# Fitting a minibinder to a phage-related protein

How do you cover an oily patch of protein surface that has charged groups right beside it? Burying nonpolar side chains pays, but stripping water from a charge is costly unless a partner takes its place. That was the problem posed to a 64-residue minibinder by a mostly helical site on a phage-related protein from Alphaproteobacteria.

The target sequence was: MSPTDTPLEFVGSSKDDLSEFPVPVKVCIGFALRAAQKGKKHPDARPLKGFHGAGVVEIVSDFDGDTFRAVYTIKLKGMVYVLHAFQKKSKSGIQTPKTEIDLIKSRLKDAMALYEEAMEGSNEKASKHKEQRQRIRRPRPAKR

The starting binder was: MLELLEKYFKELGKGKEFRDVVNSDYSNKEKSEILTKIVREVSKENKSLVPFFYLIEYIKEEFQ

Computed backbone of the complex, before any changes:
Amino acid sequence: MSPTDTPLEFVGSSKDDLSEFPVPVKVCIGFALRAAQKGKKHPDARPLKGFHGAGVVEIVSDFDGDTFRAVYTIKLKGMVYVLHAFQKKSKSGIQTPKTEIDLIKSRLKDAMALYEEAMEGSNEKASKHKEQRQRIRRPRPAKR
Amino acid sequence: MLELLEKYFKELGKGKEFRDVVNSDYSNKEKSEILTKIVREVSKENKSLVPFFYLIEYIKEEFQ
Repeated sequence: MSPTDTPLEFVGSSKDDLSEFPVPVKVCIGFALRAAQKGKKHPDARPLKGFHGAGVVEIVSDFDGDTFRAVYTIKLKGMVYVLHAFQKKSKSGIQTPKTEIDLIKSRLKDAMALYEEAMEGSNEKASKHKEQRQRIRRPRPAKR
Repeated sequence: MLELLEKYFKELGKGKEFRDVVNSDYSNKEKSEILTKIVREVSKENKSLVPFFYLIEYIKEEFQ
């Protein structure tokens, strides 16, 4: 039969970071990620500025005066990579801070390397891809 | 409010079931248990469980 969802992997600390968000925010982001896994574009997902054409989108969820964001890939066929989850503090301006952008760039590079490795051994290395998916999310404290 | 929960139950094709449970005479504990069971049944057909775990957490918060 049919698998229902494309696999999803969290890069770096993104899973732990997401887990700390308020529950309504986590649900909102979770359903946006599920839409991506089904090959659908969530209506509120927008291309991330500065990543034009790279297939990197963000979903924004507001809760109790705070804004939360999750950033993930949509162009690496057969896999969804969650690159970053962070709260944007109230500041003037709508731009994502440079430190968050730099982390997203670094993790996109990591995701692309993992994706290429998985595709090189795709049929014979599917078990390694799944094992690596579990390991990529090695939790560690966020370091800024 | 229950509006966000109803939205997600509708996305799962369970909007009527959600409404029937909410409008019932069940206690909050019973409503939470029934809605959680519905989510778990839907989740059995999915490889990723992330949104379903969060949805169950949200149900528990709403029906405390």

Every structure, and every verdict on whether a substitution strengthened, weakened or maintained binding, was computed rather than measured.

At the start, the binder's fourth helix lay across the target's nonpolar Val23, Val27 and Phe31 and met its positively charged Lys26 and Arg34. The binder's first helix also reached Val27 and Phe31. Each trial modified the best design so far, the current lead, and was compared with it.

## Lys47 to Pro, Glu61 to Asp

The binder's Lys47, in a loop, grazed target Thr4 and Asp5, while Glu61, in the fourth helix, rested on target Val23. The variant ranked worse and could not be placed reliably on the target. Proline may have constrained the loop, or the shorter aspartate may have fallen short of Val23.

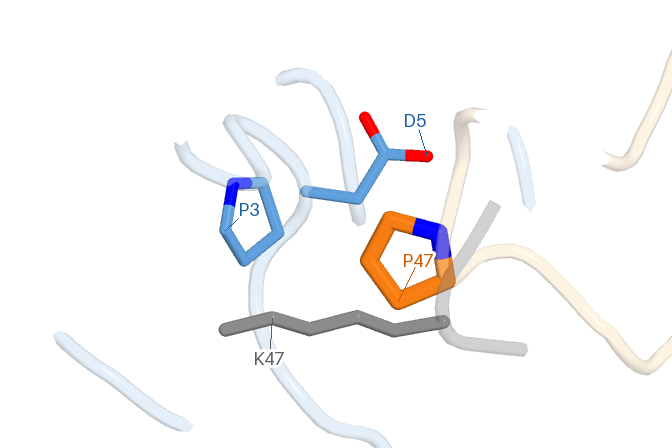
Lys47 to Pro is shown near target Pro3 and Asp5, with the old side chain gray, the new one orange and target residues blue. Here and below, any dashes link polar atoms that lie close in one sampled model; the description keeps to bonds found in a majority of the models.

## Glu11 to Asp, Tyr54 to Phe

Glu11, in the binder's first helix, brushed target Phe31, and Tyr54, in the fourth, sat against target Leu18, Lys26 and Val27. Together the substitutions were predicted to be harmful. No dependable pose emerged, and the effect of shortening the acid could not be separated from that of removing the hydroxyl.

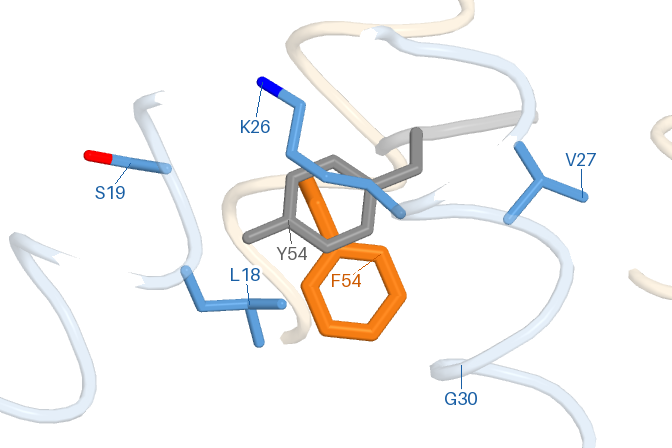
Tyr54 to Phe is shown with target Leu18, Ser19, Lys26, Val27 and Gly30.

## Pro51 to Tyr, Tyr54 to Leu

Binder Pro51 lay against target Gly30, Phe31 and Arg34, about a helical turn from where Tyr54 met target Leu18, Lys26 and Val27. The modelled interface deteriorated, leaving the binder's placement uncertain. Tyrosine may have been too bulky at 51, or leucine a poor replacement for the ring at 54.

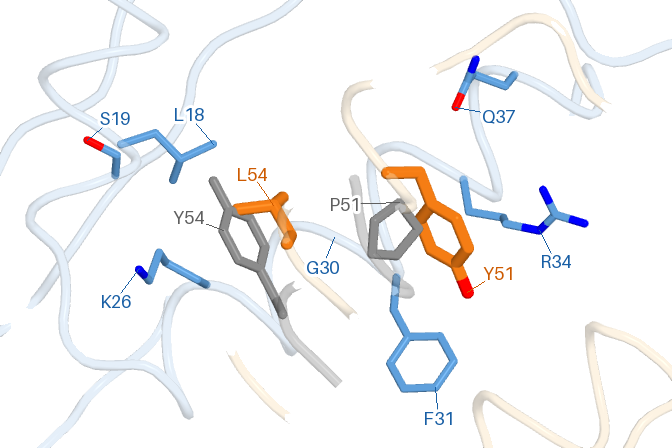
Pro51 to Tyr and Tyr54 to Leu appear with target Leu18, Lys26, Gly30, Phe31 and Arg34.

## Leu12 to Ile, Tyr54 to Ile

Binder Leu12 leaned on target Phe31, and Tyr54 on target Leu18, Lys26 and Val27. This pair ranked worse, with no trustworthy pose. Isoleucine branches close to the backbone and may have fitted either helical position poorly.

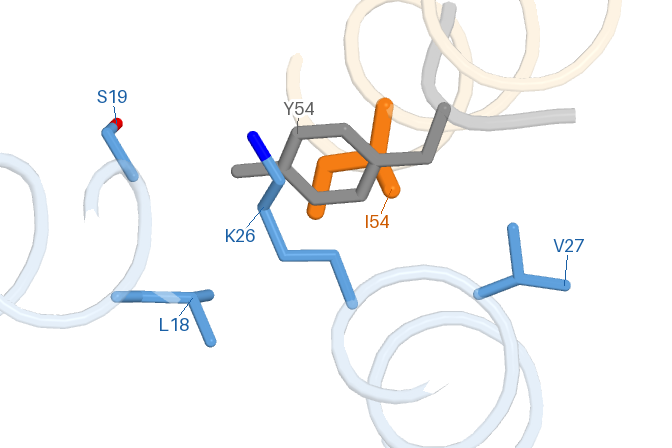
Tyr54 to Ile is drawn beside target Leu18, Ser19, Lys26 and Val27.

## Leu12 to Arg, Phe52 to Val

The binder's Leu12 touched target Phe31, and its Phe52 touched target Arg34. Replacing them was predicted to be harmful, and the binder found no clear position. A new positive charge near Arg34 was one possible cause, and the loss of nonpolar bulk another.

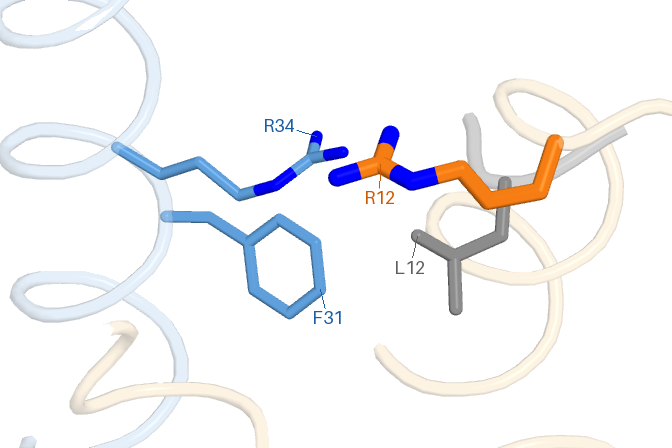
Leu12 to Arg is overlaid on the earlier pose, with target Phe31 and Arg34.

## Phe9 to Met, Pro51 to Leu

Binder Phe9, in the first helix, had no consistent contact with the target, whereas Pro51 met target Gly30, Phe31 and Arg34. The variant ranked better and became the current lead.

Leu51 kept the same three partners, although binder Phe52 no longer rested on target Arg34, nor Leu55 on target Phe31. Leucine suits helices and may have filled the space over the tiny Gly30 more fully. Met9 could also have contributed from within the binder.

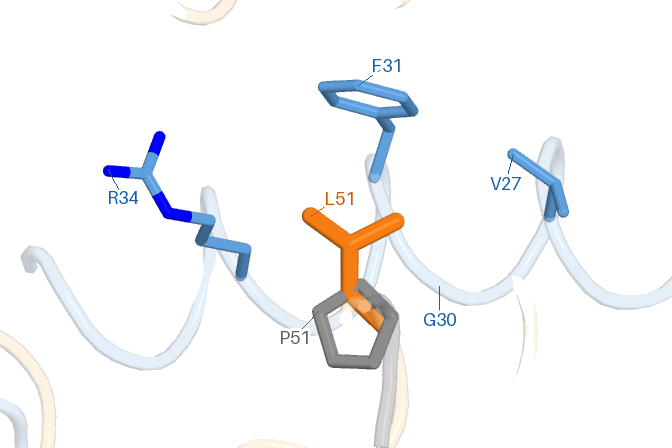
Pro51 to Leu is shown with target Val27, Gly30, Phe31 and Arg34.

## Glu11 to Gln, Leu55 to Tyr

In the current lead, Glu11 lay against target Phe31, and Leu55 only skimmed target Val27. The variant ranked far worse and lacked a reliable pose. Perhaps tyrosine crowded the interface, though the lost charge at 11 may also have mattered.

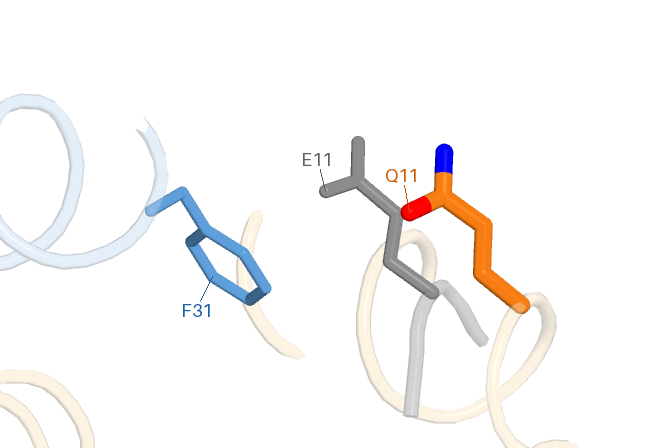
Glu11 to Gln is overlaid on the earlier pose beside target Phe31.

## Leu4 to Arg, Glu57 to Lys

Binder Leu4 made glancing contact with target Pro24. Glu57 rested on target Val23 and formed a salt bridge, a pairing of opposite charges, with target Lys26. The modelled interface deteriorated sharply, and no convincing pose remained. The charge reversal at 57 plausibly turned attraction into repulsion, although Arg4 could have shared the blame.

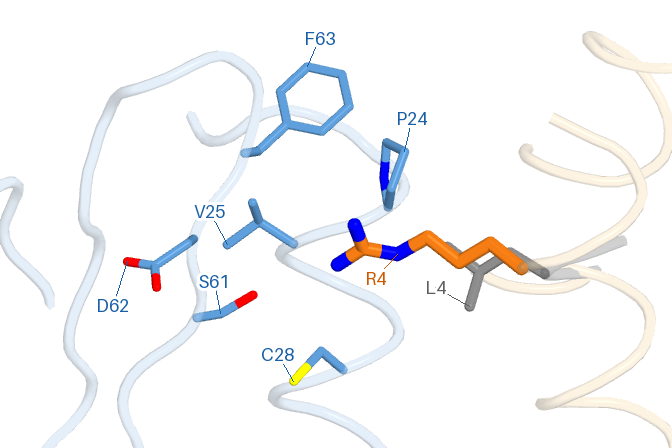
Leu4 to Arg appears with target Pro24, Val25, Cys28, Ser61, Asp62 and Phe63.

## Leu5 to Ile, Tyr54 to Phe

Binder Leu5 had no lasting target contact, while Tyr54 still met target Leu18, Lys26 and Val27. These substitutions were predicted to be helpful, and both were carried forward.

Phe54 kept those partners, and Ile5 lightly touched target Phe31. Contacts moved toward the binder's N terminus: Met1 gained target Pro24 and Val27, and Leu4 gained Phe31, while binder Tyr8 lost Val27, and Glu11 and Leu12 lost Phe31. The hydroxyl at 54 thus seemed dispensable, and the earlier setback with phenylalanine probably reflected its companion, Asp11, or the different background.

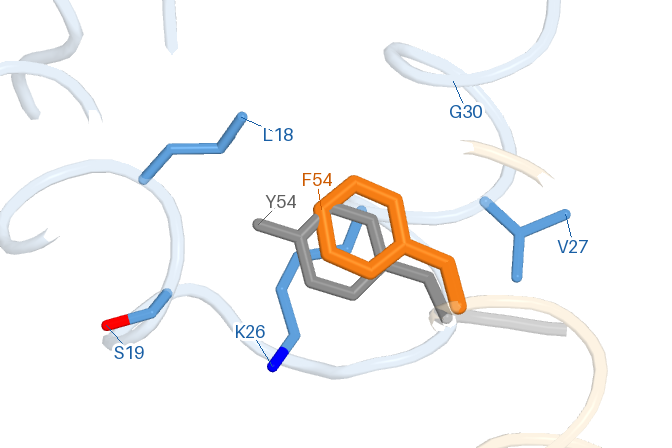
Tyr54 to Phe is drawn among target Leu18, Ser19, Lys26, Val27 and Gly30.

## Glu57 to Asp, Tyr58 to Phe

Binder Glu57 touched target Val23 and paired with Lys26, while its neighbour Tyr58 covered target Val23 and Val27. The result ranked worse. Asp57 preserved both interactions, but Phe58 held only Val23. Losing Val27 may explain the decline, or the shorter acid may have made a less comfortable salt bridge.

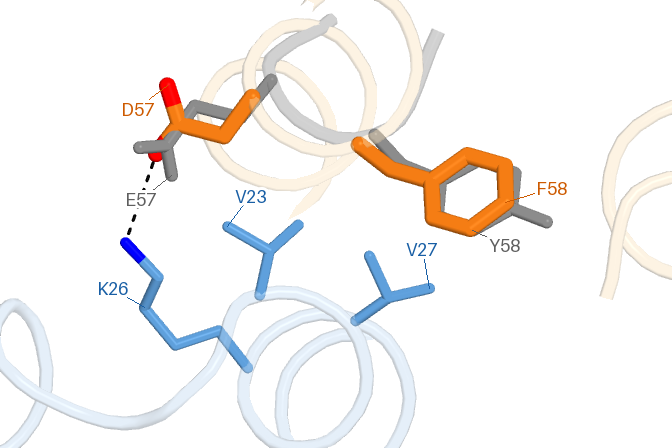
Glu57 to Asp and Tyr58 to Phe appear with target Val23, Lys26 and Val27.

## Leu51 to Ala, Phe54 to Asp

Binder Leu51 covered target Gly30, Phe31 and Arg34, and Phe54 covered target Leu18, Lys26 and Val27. The pair was predicted to be very harmful.

The binder shifted, leaving Ala51 just brushing target Val23, Lys26 and Val27. Asp54 met Val23 and formed a salt bridge with Lys26, while binder Met1 and Leu55 lost Val27. Neither that bridge nor new contacts from the first helix appeared to repay the loss of two large nonpolar side chains.

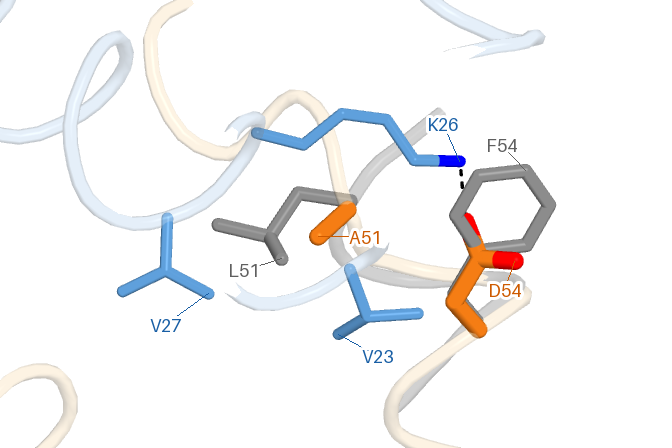
Leu51 to Ala and Phe54 to Asp are shown with target Val23, Lys26 and Val27, the old binder overlaid on the new pose.

## Leu55 to Phe, Glu57 to Phe

Binder Leu55 now sat on target Val27 and Phe31, and Glu57 engaged target Val23 and Lys26. With two new rings, the design ranked far worse and had no settled pose. Phenylalanine cannot form the salt bridge to Lys26, and extra bulk at 55 may have compounded that loss.

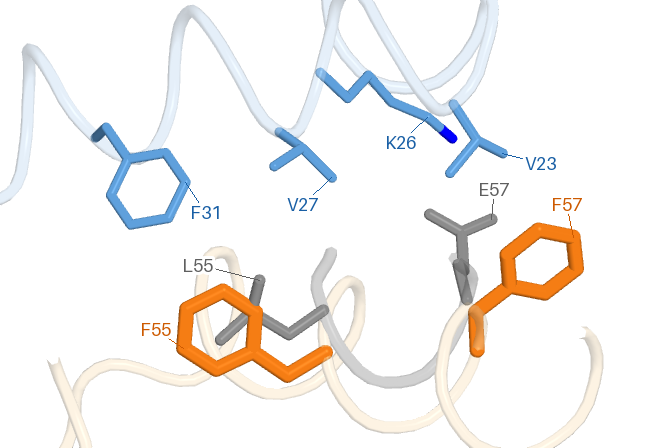
Leu55 to Phe and Glu57 to Phe appear with target Val23, Lys26, Val27 and Phe31.

## Tyr8 to Trp, Tyr58 to Met

Binder Tyr8 lay against target Phe31 and Arg34, hydrogen bonding to the latter, while Tyr58 covered target Val23 and Val27. The modelled interface deteriorated badly. There was no reliable pose to explain why, though either tyrosine's shape may have been hard to replace.

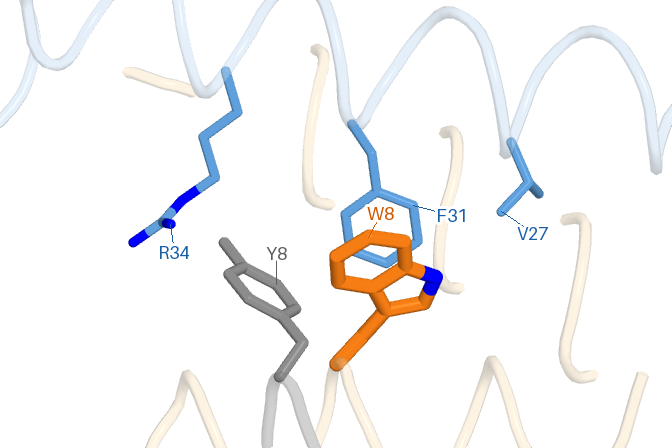
Tyr8 to Trp is overlaid on the earlier pose, with target Val27, Phe31 and Arg34.

## Met1 to Ile, Tyr8 to Lys

The binder's Met1 rested on target Pro24 and Val27, and its Tyr8 on target Phe31 and Arg34. This variant ranked far worse, its placement unresolved. Trading a ring for a positive charge near Arg34 was a plausible cause, but Ile1 was not tested alone.

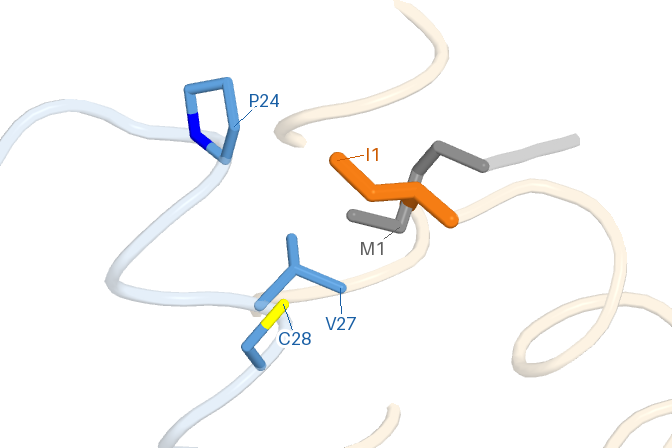
Met1 to Ile is overlaid on the earlier pose, with target Pro24, Val27 and Cys28.

## Ser48 to Trp, Tyr58 to Phe

From a binder loop, Ser48 hydrogen bonded to target Asp5, while Tyr58 met target Val23 and Val27. The substitutions were predicted to be strongly harmful and gave no credible pose. Tryptophan may have overfilled a small polar position, and the missing hydroxyl at 58 could have added to the cost.

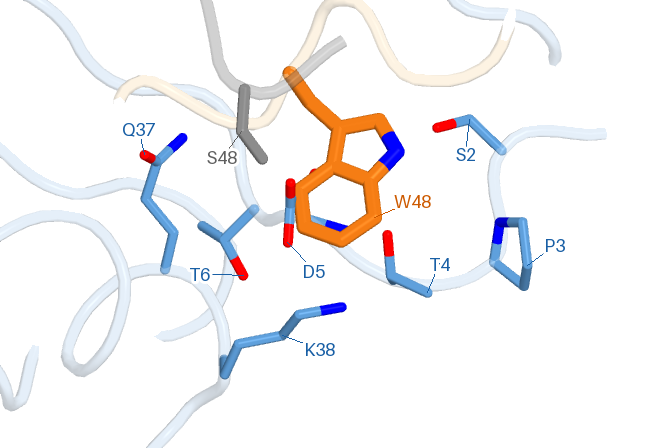
Ser48 to Trp is overlaid on the earlier pose near target residues including Asp5, Gln37 and Lys38.

## Tyr8 to Arg, Leu51 to Met

Binder Tyr8 and Leu51 both touched target Phe31 and Arg34, with Leu51 also covering Gly30. The variant ranked far worse. Met51 retained all three partners, whereas Arg8 kept only Phe31, losing both the packing and the hydrogen bond with Arg34. That suggested repulsion between the arginines, without clearing methionine.

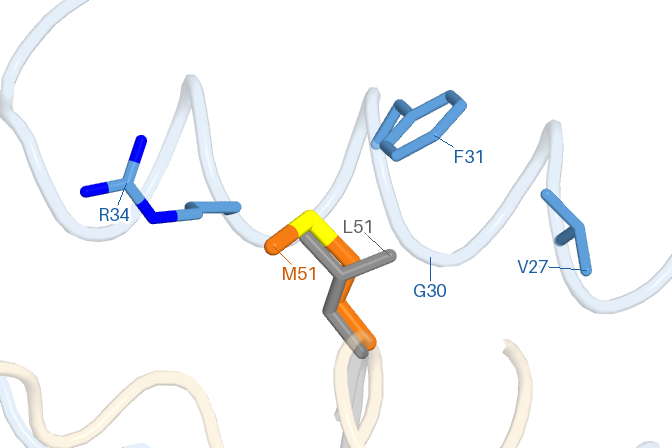
Leu51 to Met is shown with target Val27, Gly30, Phe31 and Arg34.

## Asn46 to Asp, Val50 to Ile

Asn46, in the binder's third helix, scarcely reached target Asp5, and Val50 sat on Phe10 in a target strand. The modelled interface improved greatly, making this the current lead.

Asp46 lay against target Arg34, formed salt bridges with both Arg34 and Lys38, and made a backbone hydrogen bond with Lys38. Ile50 stayed on Phe10. Matching one acid to two positive charges seemed the likeliest benefit, although isoleucine's extra carbon may have helped too.

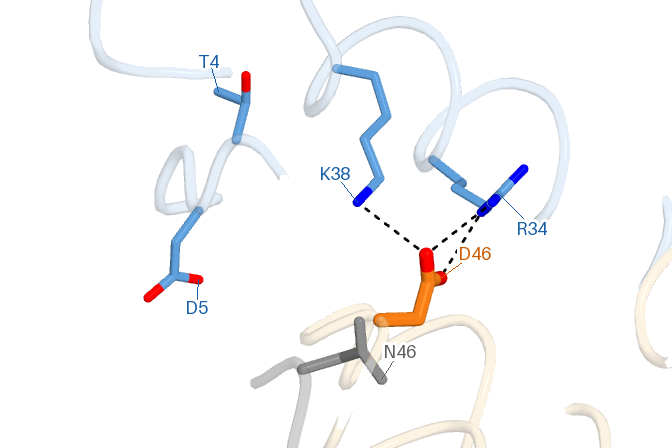
Asn46 to Asp is drawn with target Thr4, Asp5, Arg34 and Lys38.

## Phe54 to Leu, Glu57 to Asn

Binder Phe54 now touched target Leu18, Lys26, Val27 and Gly30, and Glu57 still engaged target Val23 and Lys26. The design ranked far worse, with no dependable placement. Removing the ring, the charge that paired with Lys26, or both probably undermined the fit.

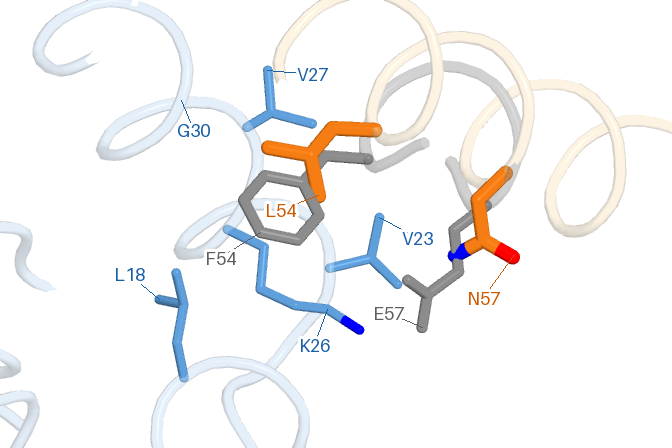
Phe54 to Leu and Glu57 to Asn appear with target Leu18, Val23, Lys26, Val27 and Gly30.

## Leu4 to Glu, Leu51 to Val

Binder Leu4 leaned on target Phe31, and Leu51 on target Gly30, Phe31 and Arg34. The pair was predicted to be harmful. Both new residues kept those partners, but binder Glu11 lost a salt bridge that it made with target Arg34 in the current lead. That loss, a charge against Phe31 or valine's shorter reach could each have contributed.

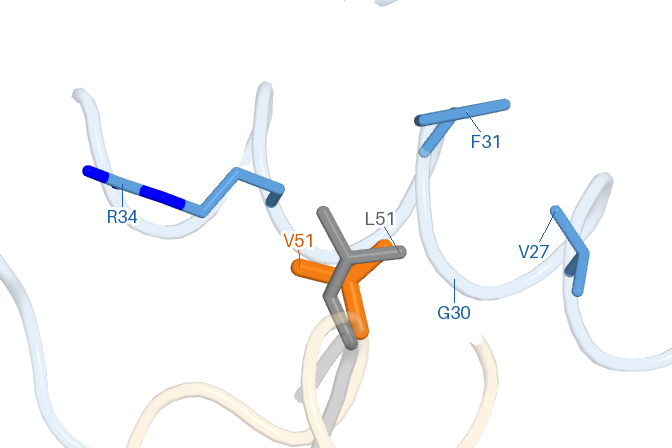
Leu51 to Val is shown with target Val27, Gly30, Phe31 and Arg34.

## The substitutions carried forward

The best design combined Leu5 to Ile, Phe9 to Met, Asn46 to Asp, Val50 to Ile, Pro51 to Leu and Tyr54 to Phe. It ranked far better than the start, and its interface was predicted with confidence.

Its sequence was: MLELIEKYMKELGKGKEFRDVVNSDYSNKEKSEILTKIVREVSKEDKSLILFFFLIEYIKEEFQ

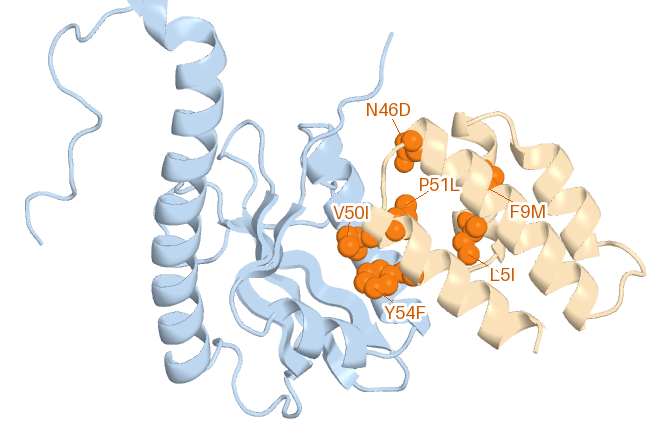
The whole final complex is shown with the target pale blue, the binder pale orange and the substituted side chains as orange spheres.

## What this target wants from a binder

The predictions favored a nonpolar centre on the binder's fourth helix: Ile50 on target Phe10, Leu51 over target Gly30 and Phe31, and an aromatic ring at 54 against target Leu18, Lys26 and Val27. Binder Leu55 and Tyr58 added cover over Val27, while Met1, Leu4 and Tyr8 extended the contact from target Pro24 to Phe31.

Around that centre, they favored acids facing the target's positive charges: binder Glu57 for Lys26, Asp46 for Arg34 and Lys38, and Glu11 for Arg34.

Because substitutions came in pairs, preferences at single positions remained inferences. With that caution, the predictions argued against positive charges at binder positions 4, 8, 12 and 57, and against introducing bulky rings at 48, 51 or 55. They also disfavored shrinking Leu51, replacing Tyr8 or Tyr58, and giving up the ring at 54 or the acid at 57.